A tryptophan on a beta strand is the most distinctive feature of the site we are looking at. It belongs to our target, a MoaD/ThiS family protein from a Deltaproteobacteria bacterium, and our binder is a 64-residue miniprotein. Every structure and outcome here comes from computer prediction, and none from a laboratory measurement.

Here is the target: MKINVTFRGIAHLYKVMNKKWTIDVEIAGNTVRDVINALISKYGSVVRQSLLDTEGDIDMELRVVYNERTFLEYGDRMDAPLNDGDKLWFMAVG

And here is the starting binder: MKVAIVLVSEKGNKYIEKNVKSLEEAKEKAKELAKELYGVENAEVDVQPEFPDNGPYIYVEIDD

In silico complex, binder last:
């Protein structure tokens, strides 16, 4: 399936993604974890370092927005289910 | 309106609140701050509109 992903406020990812905020990600699975794993496989450890804490969970300082309307609840984010054509935002907030 | 301007840097983000009349003014302010604080001309700017009661955020890439 294809997921549309946007990163906001994450300089290291902007750099490695050729100064693009938004990309399409092809995954074989159906979760946010599968998107992150595909990104790590494609772009390397900078994705892990930018998005994940030492426990392998999405960094607490990031907000994750599903389909432009829903903040994913802390603790449920990695295993959140996705459908083909869904949108994810990963945003650094102050 | 109140906006949060985020100066996005590999050395760490800087967060600045401004009162502006429009999102266009906010983008201009963000570019001015990038120039004043980092010496960056014509920085790329992304707008996250207000949603869902969070924002608006103006992300300006420092590319440092």
């Amino acid at each position: 399936m294809k997921i549309n992903v946007t990163f906001r406020g994450i300089a290291h990812l902007y750099k490695v993604m050729n100064k693009k905020w938004t990309i399409d990600v092809e995954i074989a699975g159906n979760t946010v974890r599968d998107v992150i794993n595909a990104l790590i496989s494609k772009y390397g450890s900078v994705v892990r370092q930018s998005l994940l804490d030492t426990e392998g969970d999405i960094d607490m300082e990031l907000r994750v927005v599903y389909n432009e309307r829903t903040f994913l609840e802390y603790g449920d984010r990695m295993d959140a289910p996705l459908n083909d054509g869904d949108k994810l935002w990963f945003m650094a907030v102050g | 309106m109140k906006v949060a301007i985020v100066l996005v840097s590999e050395k760490g983000n800087k967060y600045i609140e401004k009162n502006v009349k429009s999102l266009e003014e906010a983008k201009e302010k963000a570019k001015e701050l990038a120039k004043e604080l980092y010496g960056v001309e014509n920085a790329e700017v992304d707008v996250q509109p207000e949603f869902p009661d969070n924002g608006p955020y103006i992300y300006v890439e420092i590319d440092d």

That tryptophan is Trp21. Around it the target offers Tyr14, Lys19 and Arg8, then a stretch from Gly9 into a helix, and further on a patch that includes Phe71, Trp89, Met91 and Val93. We compare each mutant with the working design, the best binder so far, and every replacement is in the binder.

## Y15E, D46E and F51K

Following Y15E, D46E and F51K, the predicted complex is far less stable. Originally, binder Tyr15 lies against the target's Val93 and Gly94, Asp46 forms a salt bridge with its Arg8, and Phe51 meets its Glu68 and Arg69. The mutant cannot be placed reliably. Trading aromatic rings for charges may hurt, but we cannot separate the replacements.

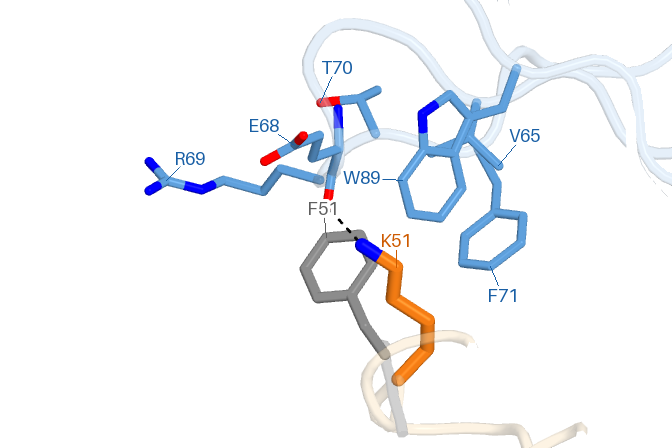
F51K near target Glu68, Arg69 and Phe71, with the old side chain gray, the new one orange and target residues blue. Throughout, dashed lines are the polar contacts of just the one model drawn; some don't hold up in repeat predictions, and the text doesn't count them.

## F51E

Assuming the binder acquires F51E alone, we expect a less stable complex. Its position on the target becomes uncertain. Glutamate might seem a good partner for the target's Arg69, but Glu68 is next door, and the ring's broad nonpolar surface is probably more useful here.

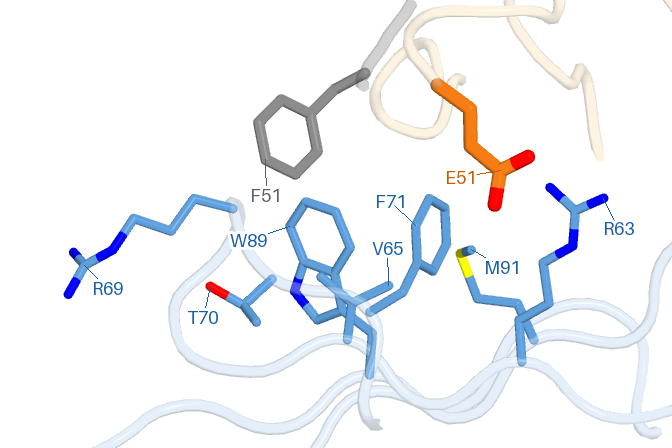
F51E, laid onto the earlier pose, near target Arg69, Phe71 and Trp89.

## V8T and E10K

With the working design as the baseline, V8T and E10K sharply lower predicted affinity. Binder Val8 had rested on the target's Gly9 and Ala11, and Glu10 had paired with its Lys15. No trustworthy arrangement emerges now. A hydroxyl in a nonpolar contact, or a lysine facing another lysine, could be responsible.

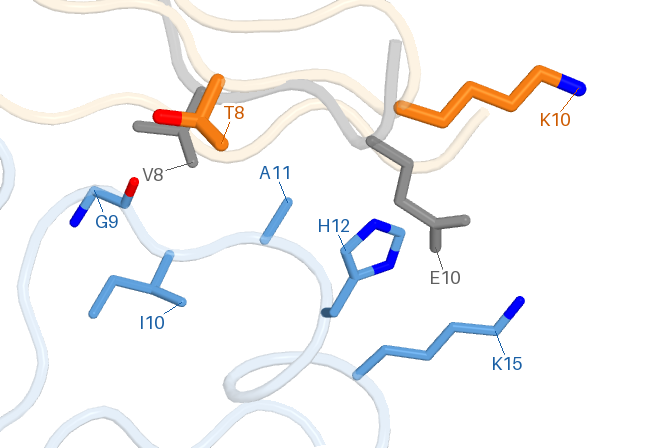
V8T and E10K, laid onto the earlier pose, near target Gly9, Ala11 and Lys15.

## Y57S

Computed against the working design, Y57S is strongly negative for binding. Binder Tyr57 covers the target's Val93, and with serine the docking is unresolved. Presumably this small polar side chain cannot supply the same hydrophobic cover.

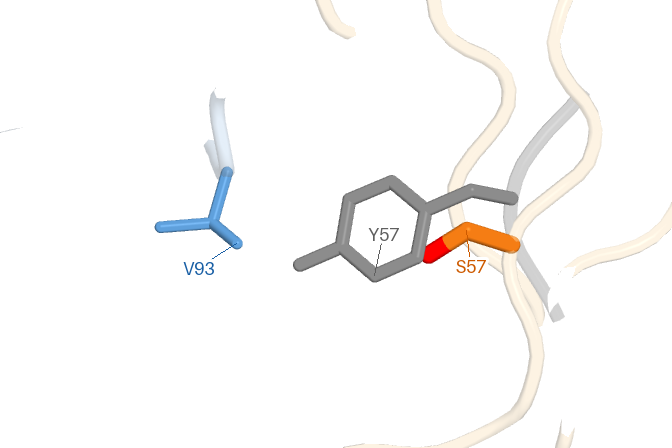
Y57S beside target Val93.

## E10L

Given E10L, predicted binding rises. Leucine gives up the salt bridge to the target's Lys15, yet still touches that residue, along with Ala11 and His12. Binder Gln48 also gains a hydrogen bond to target Arg8. Water weakens exposed salt bridges, so nonpolar contact with this helix may simply be worth more. We carry Leu10 forward.

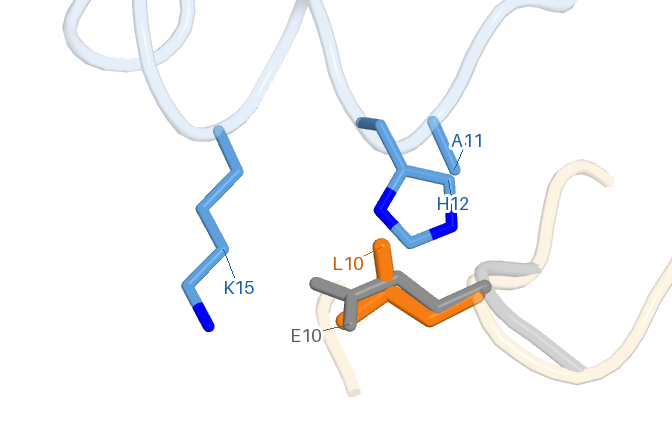
E10L beside target Ala11, His12 and Lys15.

## V8L

The V8L mutant is predicted to lower affinity greatly. Valine fits against the target's Gly9 and Ala11, whereas leucine leaves the binding mode in doubt. Both are hydrophobic, so I suspect shape: there may be no room for the longer side chain.

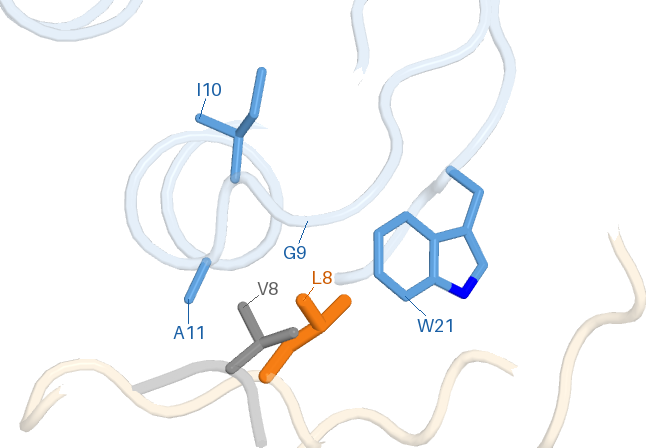
V8L near target Gly9, Ile10 and Ala11.

## E61F

Following E61F, the modelled complex is more stable. Binder Glu61 touched the target's Tyr14 and Trp21 and hydrogen-bonded to the latter. Phenylalanine keeps both neighbours, and binder Asp46 takes over the bond to Trp21, while Gln48 loses its bond to target Arg8. An uncharged ring plausibly suits these aromatic surroundings better than a carboxylate. Phe61 joins the working design.

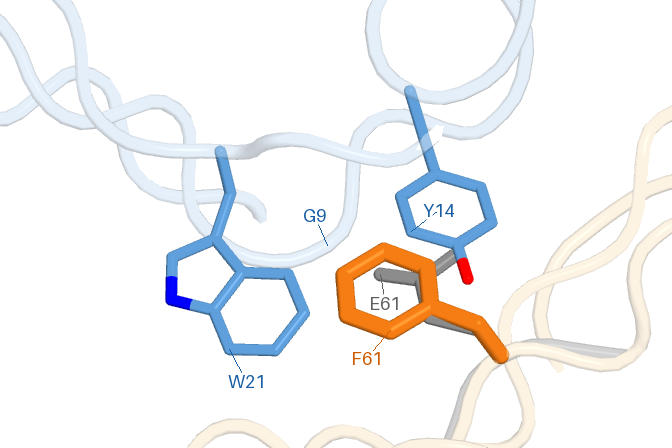
E61F beside target Tyr14 and Trp21.

## F61Q

If the binder then acquires F61Q, the complex is expected to be less stable. Glutamine touches the target's Tyr14 but no longer its Trp21. Binder Asp46 loses its hydrogen bond to Trp21, and Asp63 no longer rests against target Lys19. In this setting, the lost tryptophan contacts are the likely cost.

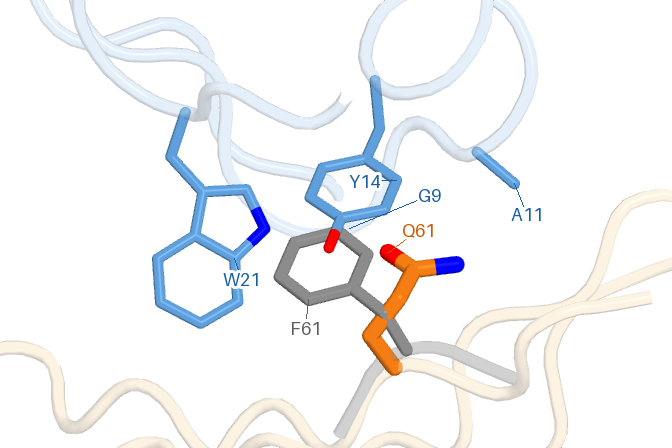
F61Q near target Tyr14 and Trp21.

## E44D and D46N

Against the working design, E44D and D46N lower predicted affinity a great deal. Both binder positions still touch the target's Trp21, and Asp44 even adds a hydrogen bond to its Tyr14. But neutral Asn46 has only a hydrogen bond to target Arg8 in place of the salt bridge, and no longer bonds to Trp21. Losing that charge may matter, though either replacement could contribute.

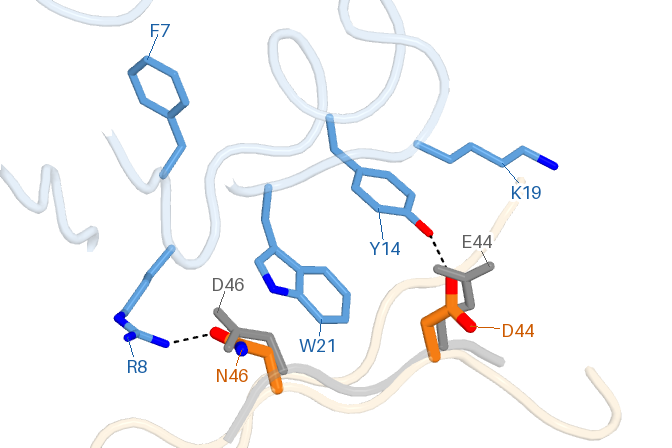
E44D and D46N near target Arg8, Tyr14 and Trp21.

## V8Y, L10H and Y15F

For V8Y, L10H and Y15F together, the computed outcome is strongly negative for binding. The mutant finds no convincing placement. Tyrosine may crowd the target's Gly9 and Ala11, histidine is more polar than leucine, and Phe15 lacks the hydroxyl that presumably let binder Tyr15 bond to the backbone of target Val93. We cannot apportion the blame.

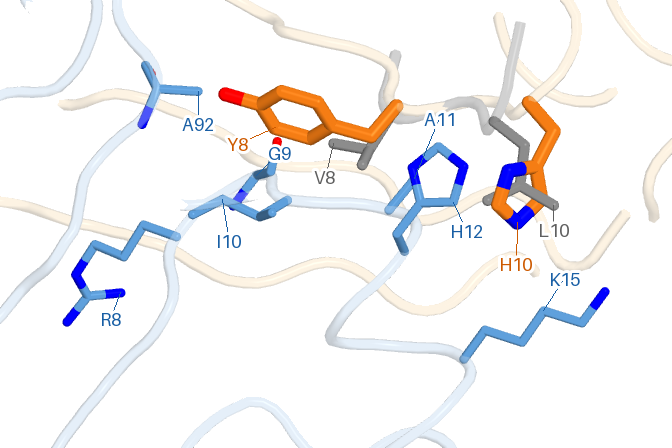
V8Y and L10H, laid onto the earlier pose, near target Gly9, Ala11 and His12.

## F61N

With F61N, predicted binding drops steeply. Asparagine, like glutamine, keeps the target's Tyr14 and loses its Trp21. The hydrogen bond from binder Asp46 to Trp21 goes again, and now Asp63 also loses its salt bridge to target Lys19. The shorter amide probably fills this space even less well.

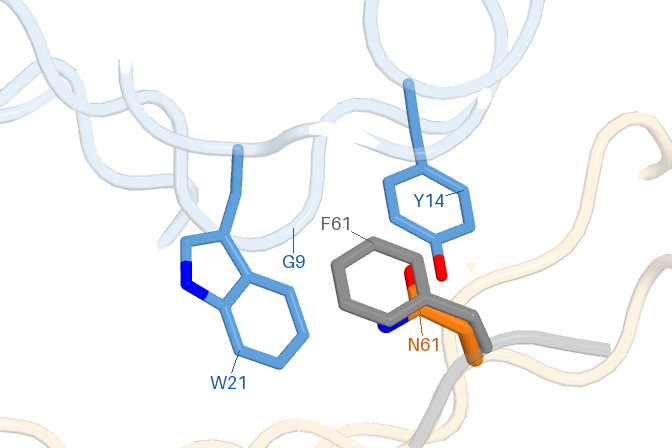
F61N near target Tyr14 and Trp21.

## N54Y

The N54Y mutant is classed as strongly affinity-lowering in the prediction. Binder Asn54 sat against the target's Phe71, but tyrosine finds no lasting partner. Binder Pro49 and Tyr57 pick up contacts, while Asp46 loses its salt bridge to target Arg8 and Glu44 leaves target Trp21. The bulky ring seems to shift the whole interface.

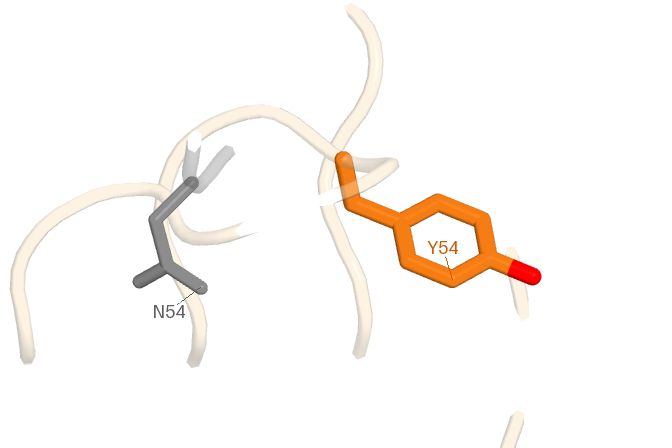
N54Y, with the old binder laid onto the new pose and no target residue close enough to draw.

## D53Q

Following D53Q, the predicted complex is less stable. Binder Asp53 only grazes the target's Phe71, and glutamine just brushes Phe71 and Arg63. Those faint contacts explain little. The effect may be indirect, since binder Asn54 loses target Phe71 and binder Asp63 no longer leans on target Lys19.

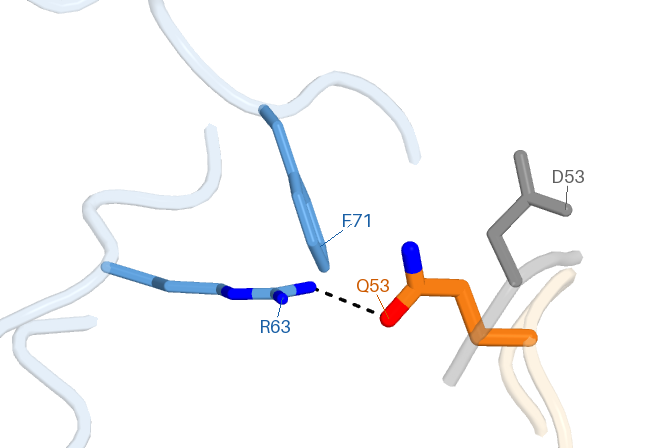
D53Q near target Arg63 and Phe71.

## N13Q

Assuming the binder acquires N13Q, we expect a much less stable complex. Both amides hydrogen-bond to the backbone of the target's Gly9. Elsewhere, though, binder Tyr15, Gln48 and Asp63 lose side-chain packing with target Val93, Trp89 and Lys19, respectively. Perhaps keeping that bond with a longer side chain nudges the binder out of place.

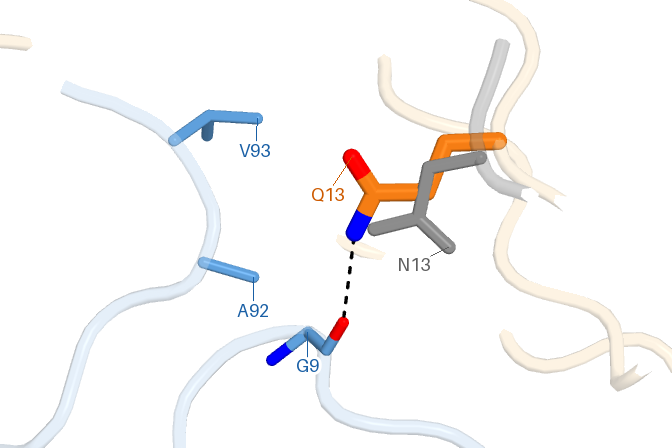
N13Q near target Gly9, Ala92 and Val93.

## E44R and F61M

Taking the working design as the baseline, E44R and F61M raise predicted affinity. Binder Arg44 still lies against the target's Trp21 and adds hydrogen bonds to its Tyr14 and the backbone of its Lys19. Met61 keeps phenylalanine's contacts with Tyr14 and Trp21, although binder Asp46 loses its bond to Trp21. Arginine's reach is an attractive explanation, but neither replacement is tested alone. We keep both.

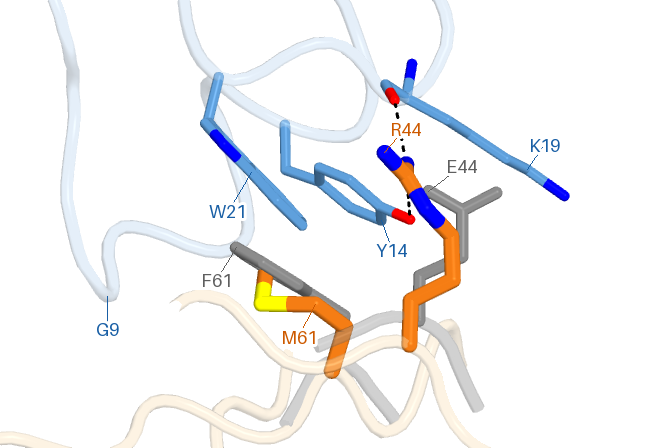
E44R and F61M near target Tyr14, Lys19 and Trp21.

## R44D

Computed against this new working design, R44D is strongly negative for binding. Aspartate still touches the target's Trp21, but the hydrogen bonds to its Tyr14 and Lys19 disappear. This suggests that a long hydrogen-bond donor suits the position, since a short acid has nothing to donate to a backbone carbonyl.

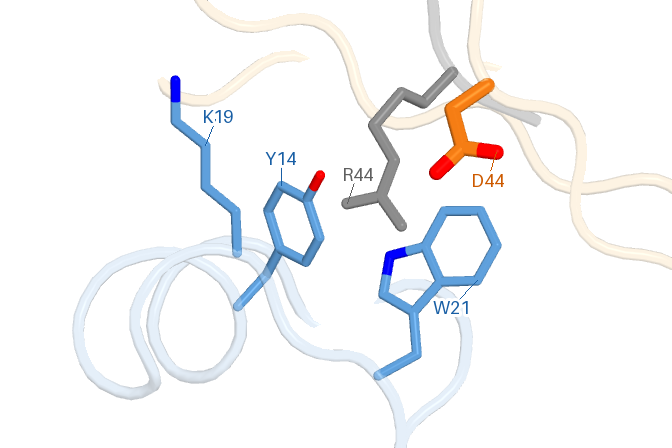
R44D near target Tyr14, Lys19 and Trp21.

## Q48V, P52G and M61Q

Given Q48V, P52G and M61Q, predicted binding rises. Binder Val48 retains the target's Arg8 and Trp89 but releases its Met91, which binder Tyr57 and Tyr59 now contact. Position 52 stays marginal, skimming target Arg69 instead of Phe71, and binder Tyr15 loses a bond to the backbone of target Gly94.

Binder Gln61 touches target Tyr14 and this time hydrogen-bonds to Trp21, which it did not do in F61Q. Its value may therefore depend on its neighbours, or the other replacements may outweigh its cost. All three are carried forward.

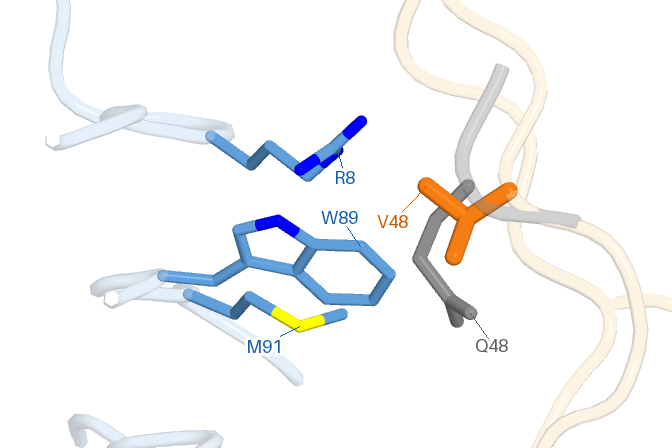
Q48V beside target Arg8, Trp89 and Met91.

## What the target wants

That mutant is our best overall, with a confidently modelled interface and far better predicted binding than the start. It differs from the starting binder by E10L, E44R, Q48V, P52G and E61Q.

Here is its sequence: MKVAIVLVSLKGNKYIEKNVKSLEEAKEKAKELAKELYGVENARVDVVPEFGDNGPYIYVQIDD

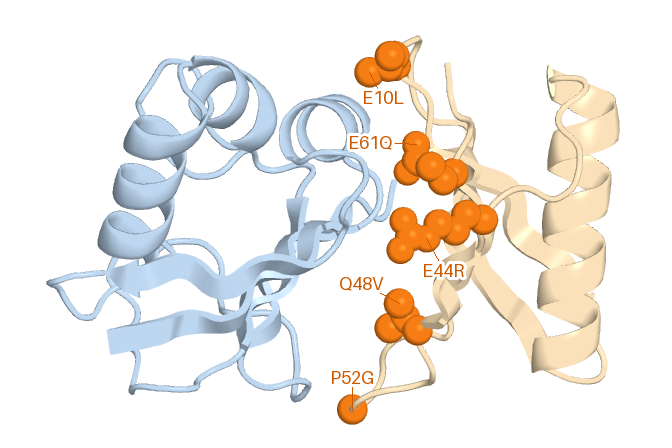
The final complex, with the target pale blue, the binder pale orange and side chains that differ from the start as orange spheres.

Along the target's Gly9 and the helix after it, the predictions favor a compact binder Val8, a hydrophobic Leu10 and the short amide of Asn13. Around target Trp21, they favor Arg44 reaching to the Lys19 backbone and Asp46 pairing with Arg8. Binder position 61 does well with a side chain that engages both Tyr14 and Trp21: phenylalanine or, alongside other replacements, methionine or glutamine.

On the target's hydrophobic side, the preferred design keeps its aromatic residues, with Phe51 among target Phe71, Trp89 and Met91, and Tyr15 and Tyr57 over Val93. Binder Val48 meets target Trp89, and Tyr59, which is never varied, bonds to the backbone of target Ala92.

The predictions argue against extra bulk at binder positions 8, 13 and 54, glutamine at 53, and short polar side chains at 44, 57 and 61. They also discourage trading the ring of Phe51 for a charge.